# Antibody variants against the bacterial endoribonuclease YbeY

YbeY, the target (residues unprefixed): MNSETFTITNKTKGALPSVPFAKIKDIAMGKGYSLSLVFIGERRSKKLNGSYRNKNKSTNVLSFTLDKKNGEIFITPAVVKKQTKKFGRNFQNLVAFLFIHGLMHLKGMDHGSTMERAEQKLRKQFGI

Starting Fv (H: heavy, L: light, each numbered sequentially): VH: QVQLVQSGAEVKKPGSSVKVSCKASGGNFIISAISWVRQAPGQGLEYLGYIALLLDKTRYNQKFKGRVTITADKSTSTAYMELSSLRSEDTAVYYCARGNIYNGMFDYAEYWGQGTMVTVSS VL: DVVMTQSPLSLPVTLGQPASISCRSSQSLQFNETDSLLYWFQQRPGQSPRRLIYKASNLDSGVPDRFSGSGSGTDFTLKISRVEAEDVGVYYCMQDVSLPFTFGQGTKLEIK

The two are predicted to dock like this:
């Protein structure tokens, strides 16, 4: 789904999972927040993750704030598929889980109990 | 090692357009943002807008809506700023600036080009 | 637009003495509790601006440690502990919390 404030771009060959990305984004960030969601391959993810080498963060999702109402989220389906067993979640559910995680980072939240509570509240709302 | 080299000075008539180039070297161009900032003679700095290069996402100062267009050519690592419908008050030095927006939040003006003087006179 | 107000606009300083430049914003520059989106630039005569400080207090690489930045919210300060001849120029604060990104009017530092 693409709109003035939300775009999804798939740069991979696989089908996109059936996740209500737009609804989740609007609830988490507000309808006026401009979000670009992009699905990328592992090679592109490695290039981006080279700039994101801190904090033991996975390469499965990357989020970048451009300004207070504008952000980008990159998800790497090939990495997510390798991690389904580790997280105990099927592919579609894990994509949604990581998308919500990326949204919390766009809000300026650091890892900690506040971020975990916000993630859990949003996941519960969507059955994630 | 990051360098930004801009095109040369230009003299333009009112009502025309100008396109300034900014060639980047060093660092990883595609994970950068290129900003454009101007400085009228004897005056302060004014932000025009940026292009975030990974997705070619542009954002503009609304003051210049419809007159400024920022583009990039990734194959030559060059960004461009075009300002149309020029007026005498557009006379300024135009700077490009580069930041690595994927290495840190809000890094829009870490490195600066040498500037391009644009003079608008009849 | 976020209005950035610097003071003083003209700052004559004796060599070796400290200098202090204030920057006040019309809105909070906090992105979150820890990140203040305030930056300081130096523009020497005839040159392009050069970034000195990012996120209010972090010194850029290659910038002498006599420069420091402090503040949060709406009030920020750039300090030079001992002014040297090479510090002559105009100093600008900038915010990038919201578009348009805006600069202060500039503070012209001169040696007495």
């Amino acid at each position: 789904m693409n709109s003035e404030t939300f775009t999804i771009t798939n740069k991979t060959k696989g089908a996109l999972p059936s996740v209500p990305f737009a609804k989740i984004k609007d609830i988490a960030m507000g309808k006026g927040y401009s979000l670009s969601l992009v699905f990328i391959g592992e090679r592109r993810s490695k290039k981006l993750n080279g700039s994101y080498r801190n904090k033991n963060k996975s390469t499965n999702v990357l989020s970048f704030t451009l300004d207070k109402k504008n952000g980008e989220i990159f998800i790497t389906p090939a990495v997510v598929k390798k991690q389904t067993k580790k997280f105990g979640r099927n592919f579609q559910n894990l994509v949604a889980f990581l998308f919500i995680h990326g949204l919390m980072h766009l809000k300026g939240m650091d890892h900690g109990s506040t971020m975990e509570r916000a993630e859990q509240k949003l996941r519960k709302q969507f059955g994630i | 090692q990051v360098q930004l080299v801009q095109s040369g000075a230009e003299v333009k008539k009112p009502g025309s357009s100008v396109k300034v180039s900014c060639k980047a070297s060093g660092g990883n161009f595609i994970i950068s943002a290129i900003s454009w900032v101007r400085q009228a003679p004897g005056q302060g700095l004014e932000y025009l807008g940026y292009i975030a290069l990974l997705l070619d996402k542009t954002r503009y100062n609304q003051k210049f809506k419809g007159r400024v267009t920022i583009t990039a050519d990734k194959s030559t690592s060059t960004a461009y700023m075009e300002l149309s419908s020029l007026r005498s008050e557009d006379t300024a030095v135009y700077y490009c600036a580069r930041g690595n927006i994927y290495n840190g939040m809000f890094d829009y003006a870490e490195y600066w080009g040498q500037g391009t003087m644009v003079t608008v006179s009849s | 637009d976020v209005v950035m107000t610097q003071s003083p606009l003209s700052l004559p300083v004796t060599l070796g003495q400290p200098a202090s430049i204030s920057c006040r914003s019309s809105q909070s520059l906090q992105f979150n509790e820890t990140d203040s989106l305030l930056y300081w630039f130096q523009q020497r005569p005839g040159q392009s601006p050069r970034r000195l400080i990012y996120k209010a207090s972090n010194l850029d690489s290659g910038v002498p440690d006599r420069f420091s930045g402090s503040g949060s919210g709406t009030d920020f300060t750039l300090k030079i502990s001992r002014v040297e001849a090479e510090d002559v120029g105009v100093y600008y604060c900038m915010q990038d919390v919201s578009l348009p990104f805006t600069f202060g009017q500039g503070t012209k530092l001169e040696i007495k």

All structures and binding outcomes here are computed, not measured.

## The Phe64 and Asp67 surfaces

Q: Step 1 is H:Leu54→Phe/H:Arg59→His. The leucine rests against the target's Leu48 and Phe74; the arginine forms a salt bridge with Asp67. Is predicted binding better, worse or the same?

A: Far worse, so the start remains the working design. The variant cannot be placed reliably on YbeY, leaving no contacts to explain why.

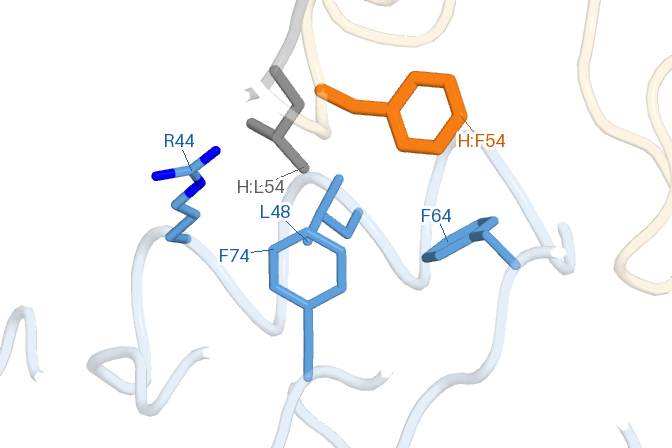
H:Leu54→Phe near Arg44, Leu48, Phe64 and Phe74, with the old side chain gray, the new orange and the target blue. Dashes in these pictures mark polar contacts in a single prediction; some don't hold up in repeat predictions, and the text doesn't count them.

Q: Step 2 is H:Ile101→Leu/L:Val97→Thr. The isoleucine touches Leu66; the valine grazes Asp67 and Lys68. Is modelled binding gained or reduced?

A: Gained, greatly, and both substitutions are kept. H:Leu101 lies against Tyr52 and Phe64, while L:Thr97 meets Lys68 with a backbone-to-backbone hydrogen bond. Leucine's shape may suit the aromatic patch, though either substitution could be responsible.

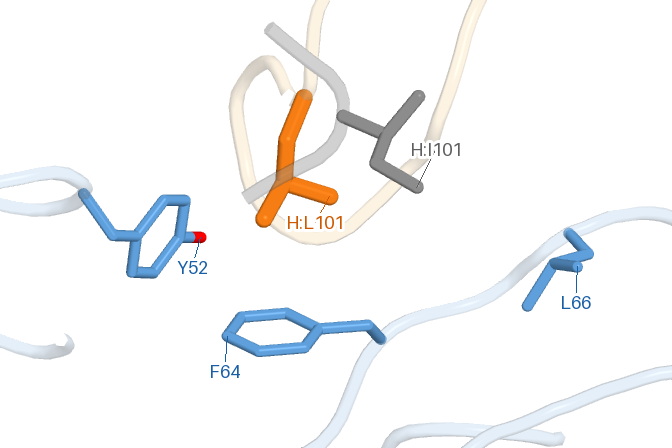
H:Ile101→Leu beside Tyr52, Phe64 and Leu66.

Q: Step 3 is H:Glu110→Ala/L:Leu99→Tyr. The glutamate has no lasting target contact; the leucine brushes Asp67. Would this strengthen the predicted grip?

A: Yes, and both join the working design. H:Ala110 stays clear and L:Tyr99 only brushes Asp67. The benefit may be indirect, since H:Leu55 now reaches Phe64 and Leu66.

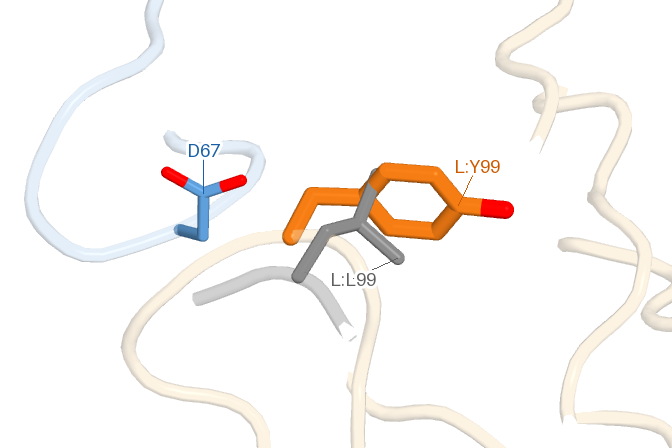
L:Leu99→Tyr beside Asp67.

## CDR-H3 along the Thr65 strand

Q: Step 4 is H:Asn103→Val/H:Phe106→Arg. The asparagine's backbone hydrogen-bonds to Tyr52; the phenylalanine pairs backbones with Thr65 and leans on Leu66. Is the binder predicted to become less sticky?

A: Yes, much less, and neither is kept. The binder shifts, with H:Val103 touching Thr65 and H:Arg106 disengaged. A charge may be poorly suited beside nonpolar Leu66.

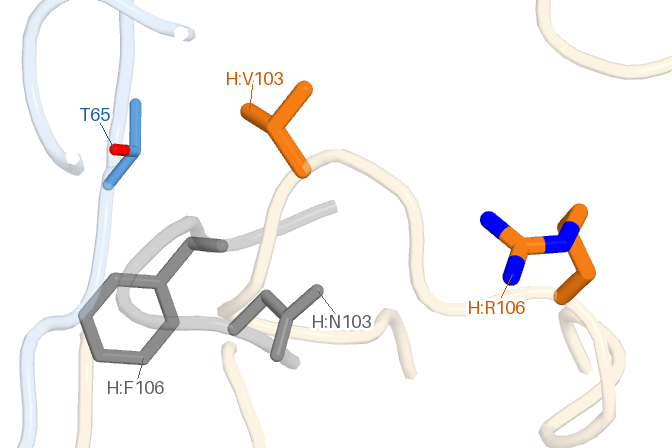
H:Asn103→Val/H:Phe106→Arg near Thr65, with the old binder overlaid on the new pose.

Q: Step 5 is H:Asn28→Gln/H:Phe106→Asn. The asparagine skims Ser51; the phenylalanine holds Thr65 and Leu66. Up, down or flat for computed binding?

A: Down, so the working design stays. H:Gln28 hydrogen-bonds to Ser51, and H:Asn106 retains the backbone pairing and Leu66 contact. A small amide may be a poor replacement for a broad ring.

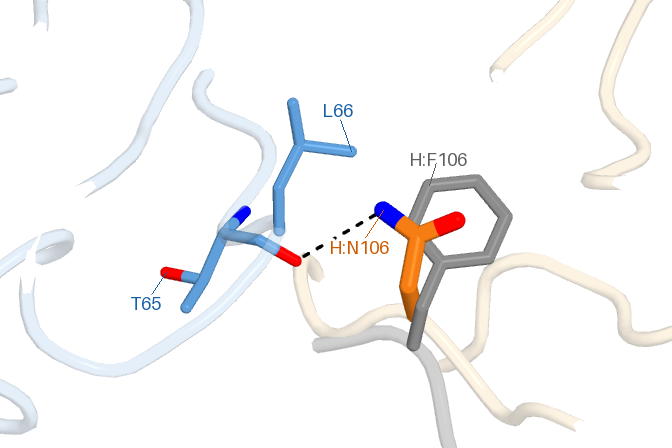
H:Phe106→Asn beside Thr65 and Leu66.

## The Ser51 helix and neighbouring strand

Q: Step 6 is H:Leu54→His/L:Tyr99→Arg. The leucine sits against Leu48 and Phe64; the tyrosine grazes Asp67. Is predicted binding better, worse or the same?

A: Far worse, and both are dropped. H:His54 trades those hydrophobic contacts for hydrogen bonds with Arg44 and Ser51, while L:Arg99 bonds to Leu66's backbone. The polar contacts apparently fail to repay the lost packing.

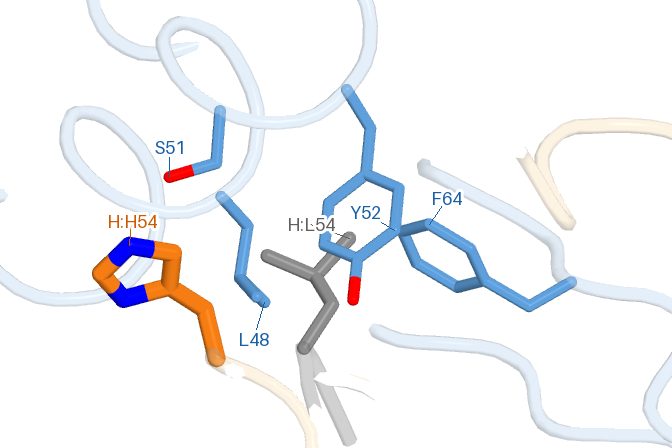
H:Leu54→His among Leu48, Ser51, Tyr52 and Phe64.

Q: Step 7 is H:Gly104→Met/H:Phe106→Ser. Both old residues pair backbones with Thr65; the glycine also bonds to Tyr52, and the phenylalanine touches Leu66. Is modelled binding gained or reduced?

A: Sharply reduced, so neither stays. Both new residues bond to Thr65, but those Tyr52 and Leu66 contacts vanish. Crowding at the glycine site, loss of the ring, or both may be responsible.

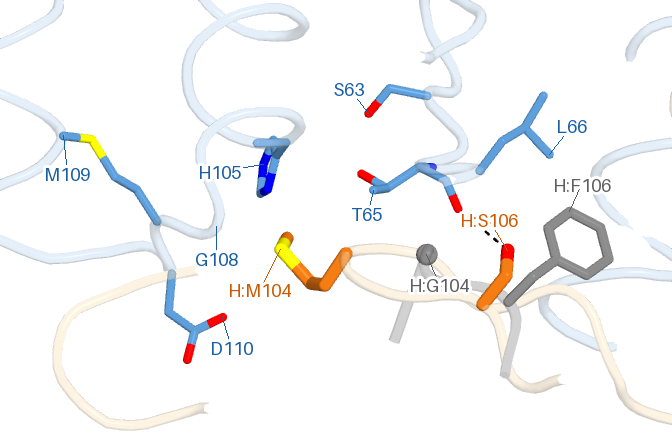
H:Gly104→Met/H:Phe106→Ser near the target's Ser63, Thr65, Leu66 and His105.

Q: Step 8 is H:Ile31→Arg/H:Tyr108→Ala. The isoleucine contacts Ser51; the tyrosine hydrogen-bonds to Leu66's backbone. Would this strengthen the predicted grip?

A: No, it weakens it, and the pair is discarded. H:Arg31 adds a bond to Ser51's backbone, but H:Ala108 falls short of the target. Losing the tyrosine's hold on the strand may outweigh that addition.

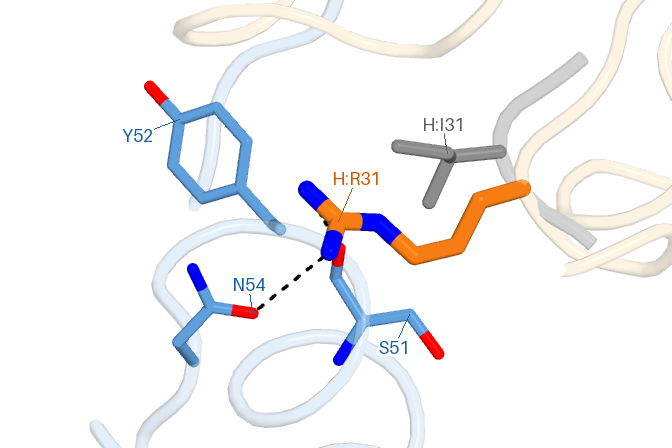
H:Ile31→Arg beside Ser51, Tyr52 and Asn54.

Q: Step 9 is H:Leu54→Phe/L:Phe101→His. The leucine meets Leu48 and Phe64; L:Phe101 skims Leu66 and Asp67. Is the binder expected to become less sticky?

A: Yes, far less, so the working design stands. H:Phe54 keeps both partners and adds Phe74, while L:His101 makes no lasting contact. The contacts hardly explain so large a drop, though step 1 also fares badly with H:Phe54, hinting that the ring fits poorly.

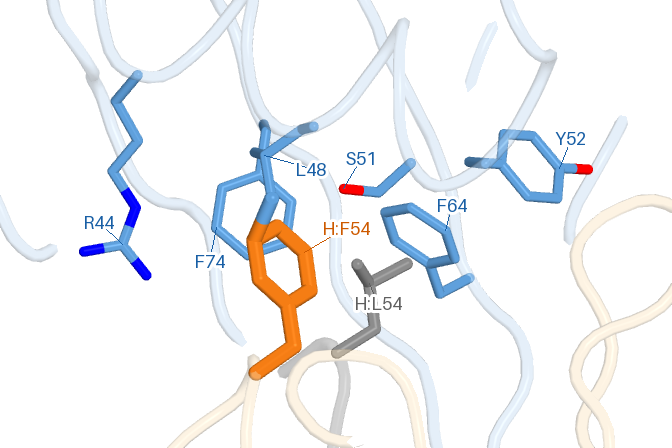
H:Leu54→Phe among Leu48, Tyr52, Phe64 and Phe74.

## Around Leu66, Asp67 and Lys68

Q: Step 10 is H:Asn100→Glu/L:Asp96→Ser. The asparagine has no stable target contact; the aspartate lightly touches Asp67. Up, down or flat for computed binding?

A: Up, and both are carried forward. H:Glu100 stays off the target, L:Ser96 brushes Asp67 and Lys68, and L:Asn32 gains a hydrogen bond to Gly108's backbone. Removing a negative charge near Asp67 may ease repulsion, but neither substitution is tested alone.

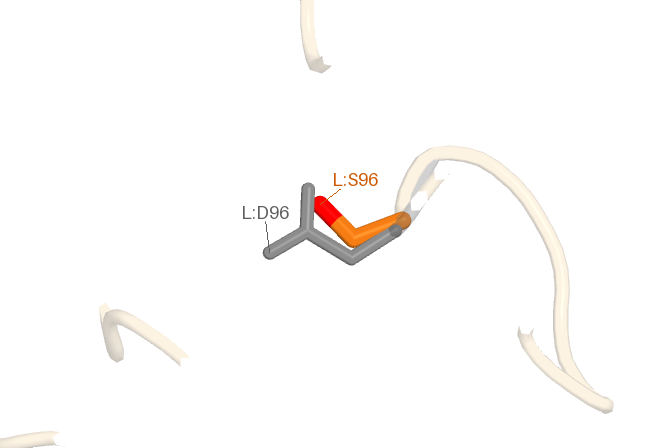
L:Asp96→Ser, with no target residue near enough to draw.

Q: Step 11 is H:Phe106→Tyr/L:Tyr99→Phe. H:Phe106 engages Thr65 and Leu66; L:Tyr99 grazes Asp67. Is predicted binding better, worse or the same?

A: About the same, so neither is adopted. The contacts persist, suggesting that a hydroxyl matters little at either site. Alongside steps 4, 5 and 7, this points to an aromatic preference at H:106.

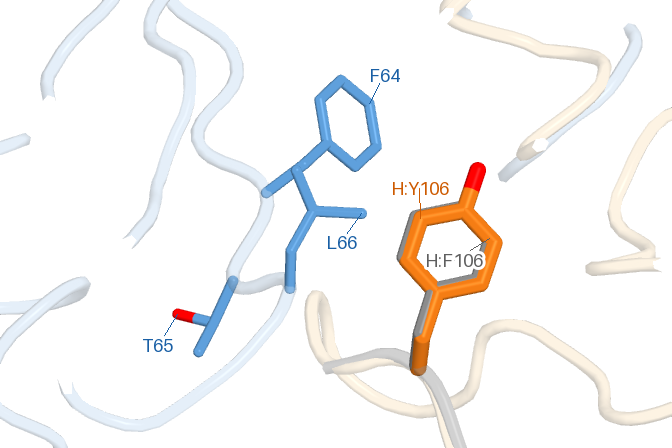
H:Phe106→Tyr beside Phe64, Thr65 and Leu66.

Q: Step 12 is H:Tyr50→Thr/H:Arg59→Pro. The tyrosine lies against Leu66; the arginine pairs with Asp67's charge. Is modelled binding gained or reduced?

A: Greatly reduced, and both are dropped. Neither replacement holds the target, and H:Lys57 loses its links to Asn70 and Glu72. Threonine is probably too short to reach Leu66, while proline offers no charge and may distort the backbone.

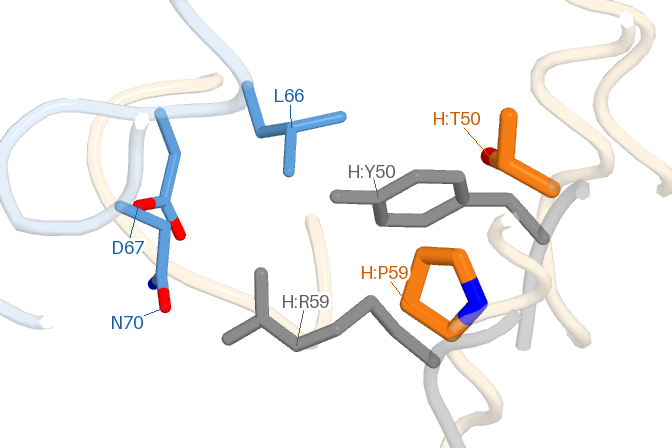
H:Tyr50→Thr/H:Arg59→Pro near Leu66, Asp67 and Asn70.

Q: Step 13 is H:Met105→Ile/L:Thr97→Ser. The methionine touches Thr65; the threonine rests against Lys68 and pairs backbones with it. Would this strengthen the predicted grip?

A: No, it stays roughly level, and the working design is unchanged. H:Ile105 still touches Thr65. L:Ser97 loses the packing but keeps the backbone bond, which may be what matters more.

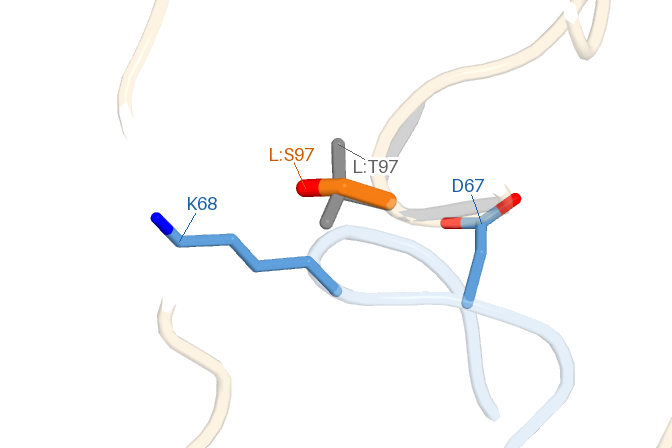
L:Thr97→Ser beside Asp67 and Lys68.

## Glu72 and the loops facing CDR-L1

Q: Step 14 is H:Lys57→Phe/L:Asn32→Gln. The lysine touches Leu66, hydrogen-bonds to Asn70 and forms a salt bridge with Glu72; the asparagine bonds to Gly108's backbone. Is the binder predicted to become less sticky?

A: Yes, much less, so neither is kept. H:Phe57 retains only Leu66. L:Gln32 rests against Lys107 and Gly108 without the hydrogen bond, and L:Phe31 loses touch with both. The missing polar links are a likely cause.

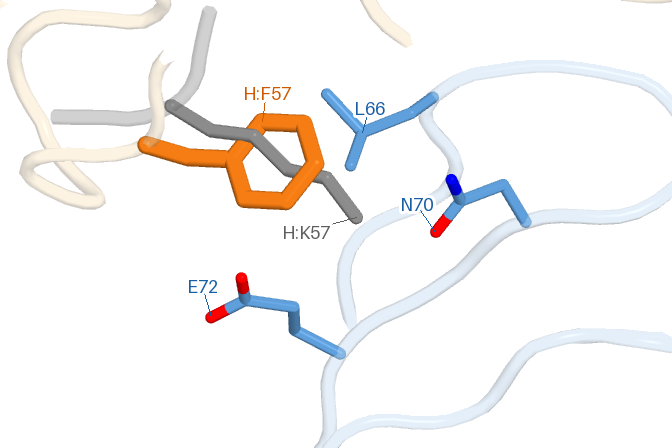
H:Lys57→Phe beside Leu66, Asn70 and Glu72.

Q: Step 15 is L:Gln27→Asp/L:Gln30→Trp. L:Gln27 skims Lys69; L:Gln30 bonds through its backbone to Lys68. Up, down or flat for computed binding?

A: Essentially flat, so the working design stays. L:Asp27 has no lasting contact and L:Trp30 only brushes Lys68. The backbone of L:Phe31 now bonds to Lys68, which may compensate.

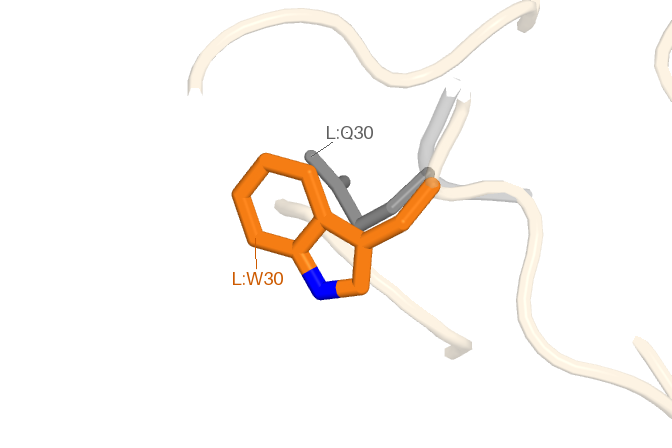
L:Gln30→Trp, with no target residue near enough to draw.

## What YbeY wants from a binder

The best design comes from step 10 and is predicted to bind far better than the start. It carries H:Asn100→Glu/H:Ile101→Leu/H:Glu110→Ala and L:Asp96→Ser/L:Val97→Thr/L:Leu99→Tyr.

Its sequence: VH: QVQLVQSGAEVKKPGSSVKVSCKASGGNFIISAISWVRQAPGQGLEYLGYIALLLDKTRYNQKFKGRVTITADKSTSTAYMELSSLRSEDTAVYYCARGELYNGMFDYAAYWGQGTMVTVSS VL: DVVMTQSPLSLPVTLGQPASISCRSSQSLQFNETDSLLYWFQQRPGQSPRRLIYKASNLDSGVPDRFSGSGSGTDFTLKISRVEAEDVGVYYCMQSTSYPFTFGQGTKLEIK

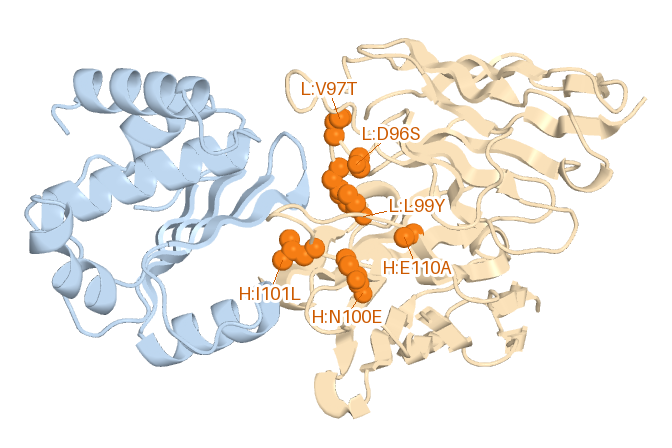
The whole final complex, with YbeY pale blue, the binder pale orange and side chains changed from the start as orange spheres.

Because substitutions come in pairs, preferences at single positions are inferences. The predictions favor hydrophobic cover for Leu48, Tyr52, Phe64 and Leu66: leucines at H:54, H:55 and H:101, tyrosine at H:50, and phenylalanine or tyrosine at H:106. They also favor hydrogen bonds to the target's backbone, from H:Gly104 and H:Phe106 to Thr65, H:Tyr108 to Leu66, threonine or serine at L:97 to Lys68, and L:Asn32 to Gly108.

Near the target's acids, the favored arrangement has positive H:Lys57 facing Glu72, H:Arg59 facing Asp67, and a neutral residue at L:96. Positions H:105, L:27 and L:30 appear to tolerate some change.

The predictions argue against putting rings at H:54, enlarging H:Gly104, making H:106 small or charged, and giving up the salt bridges, even when new contacts appear elsewhere.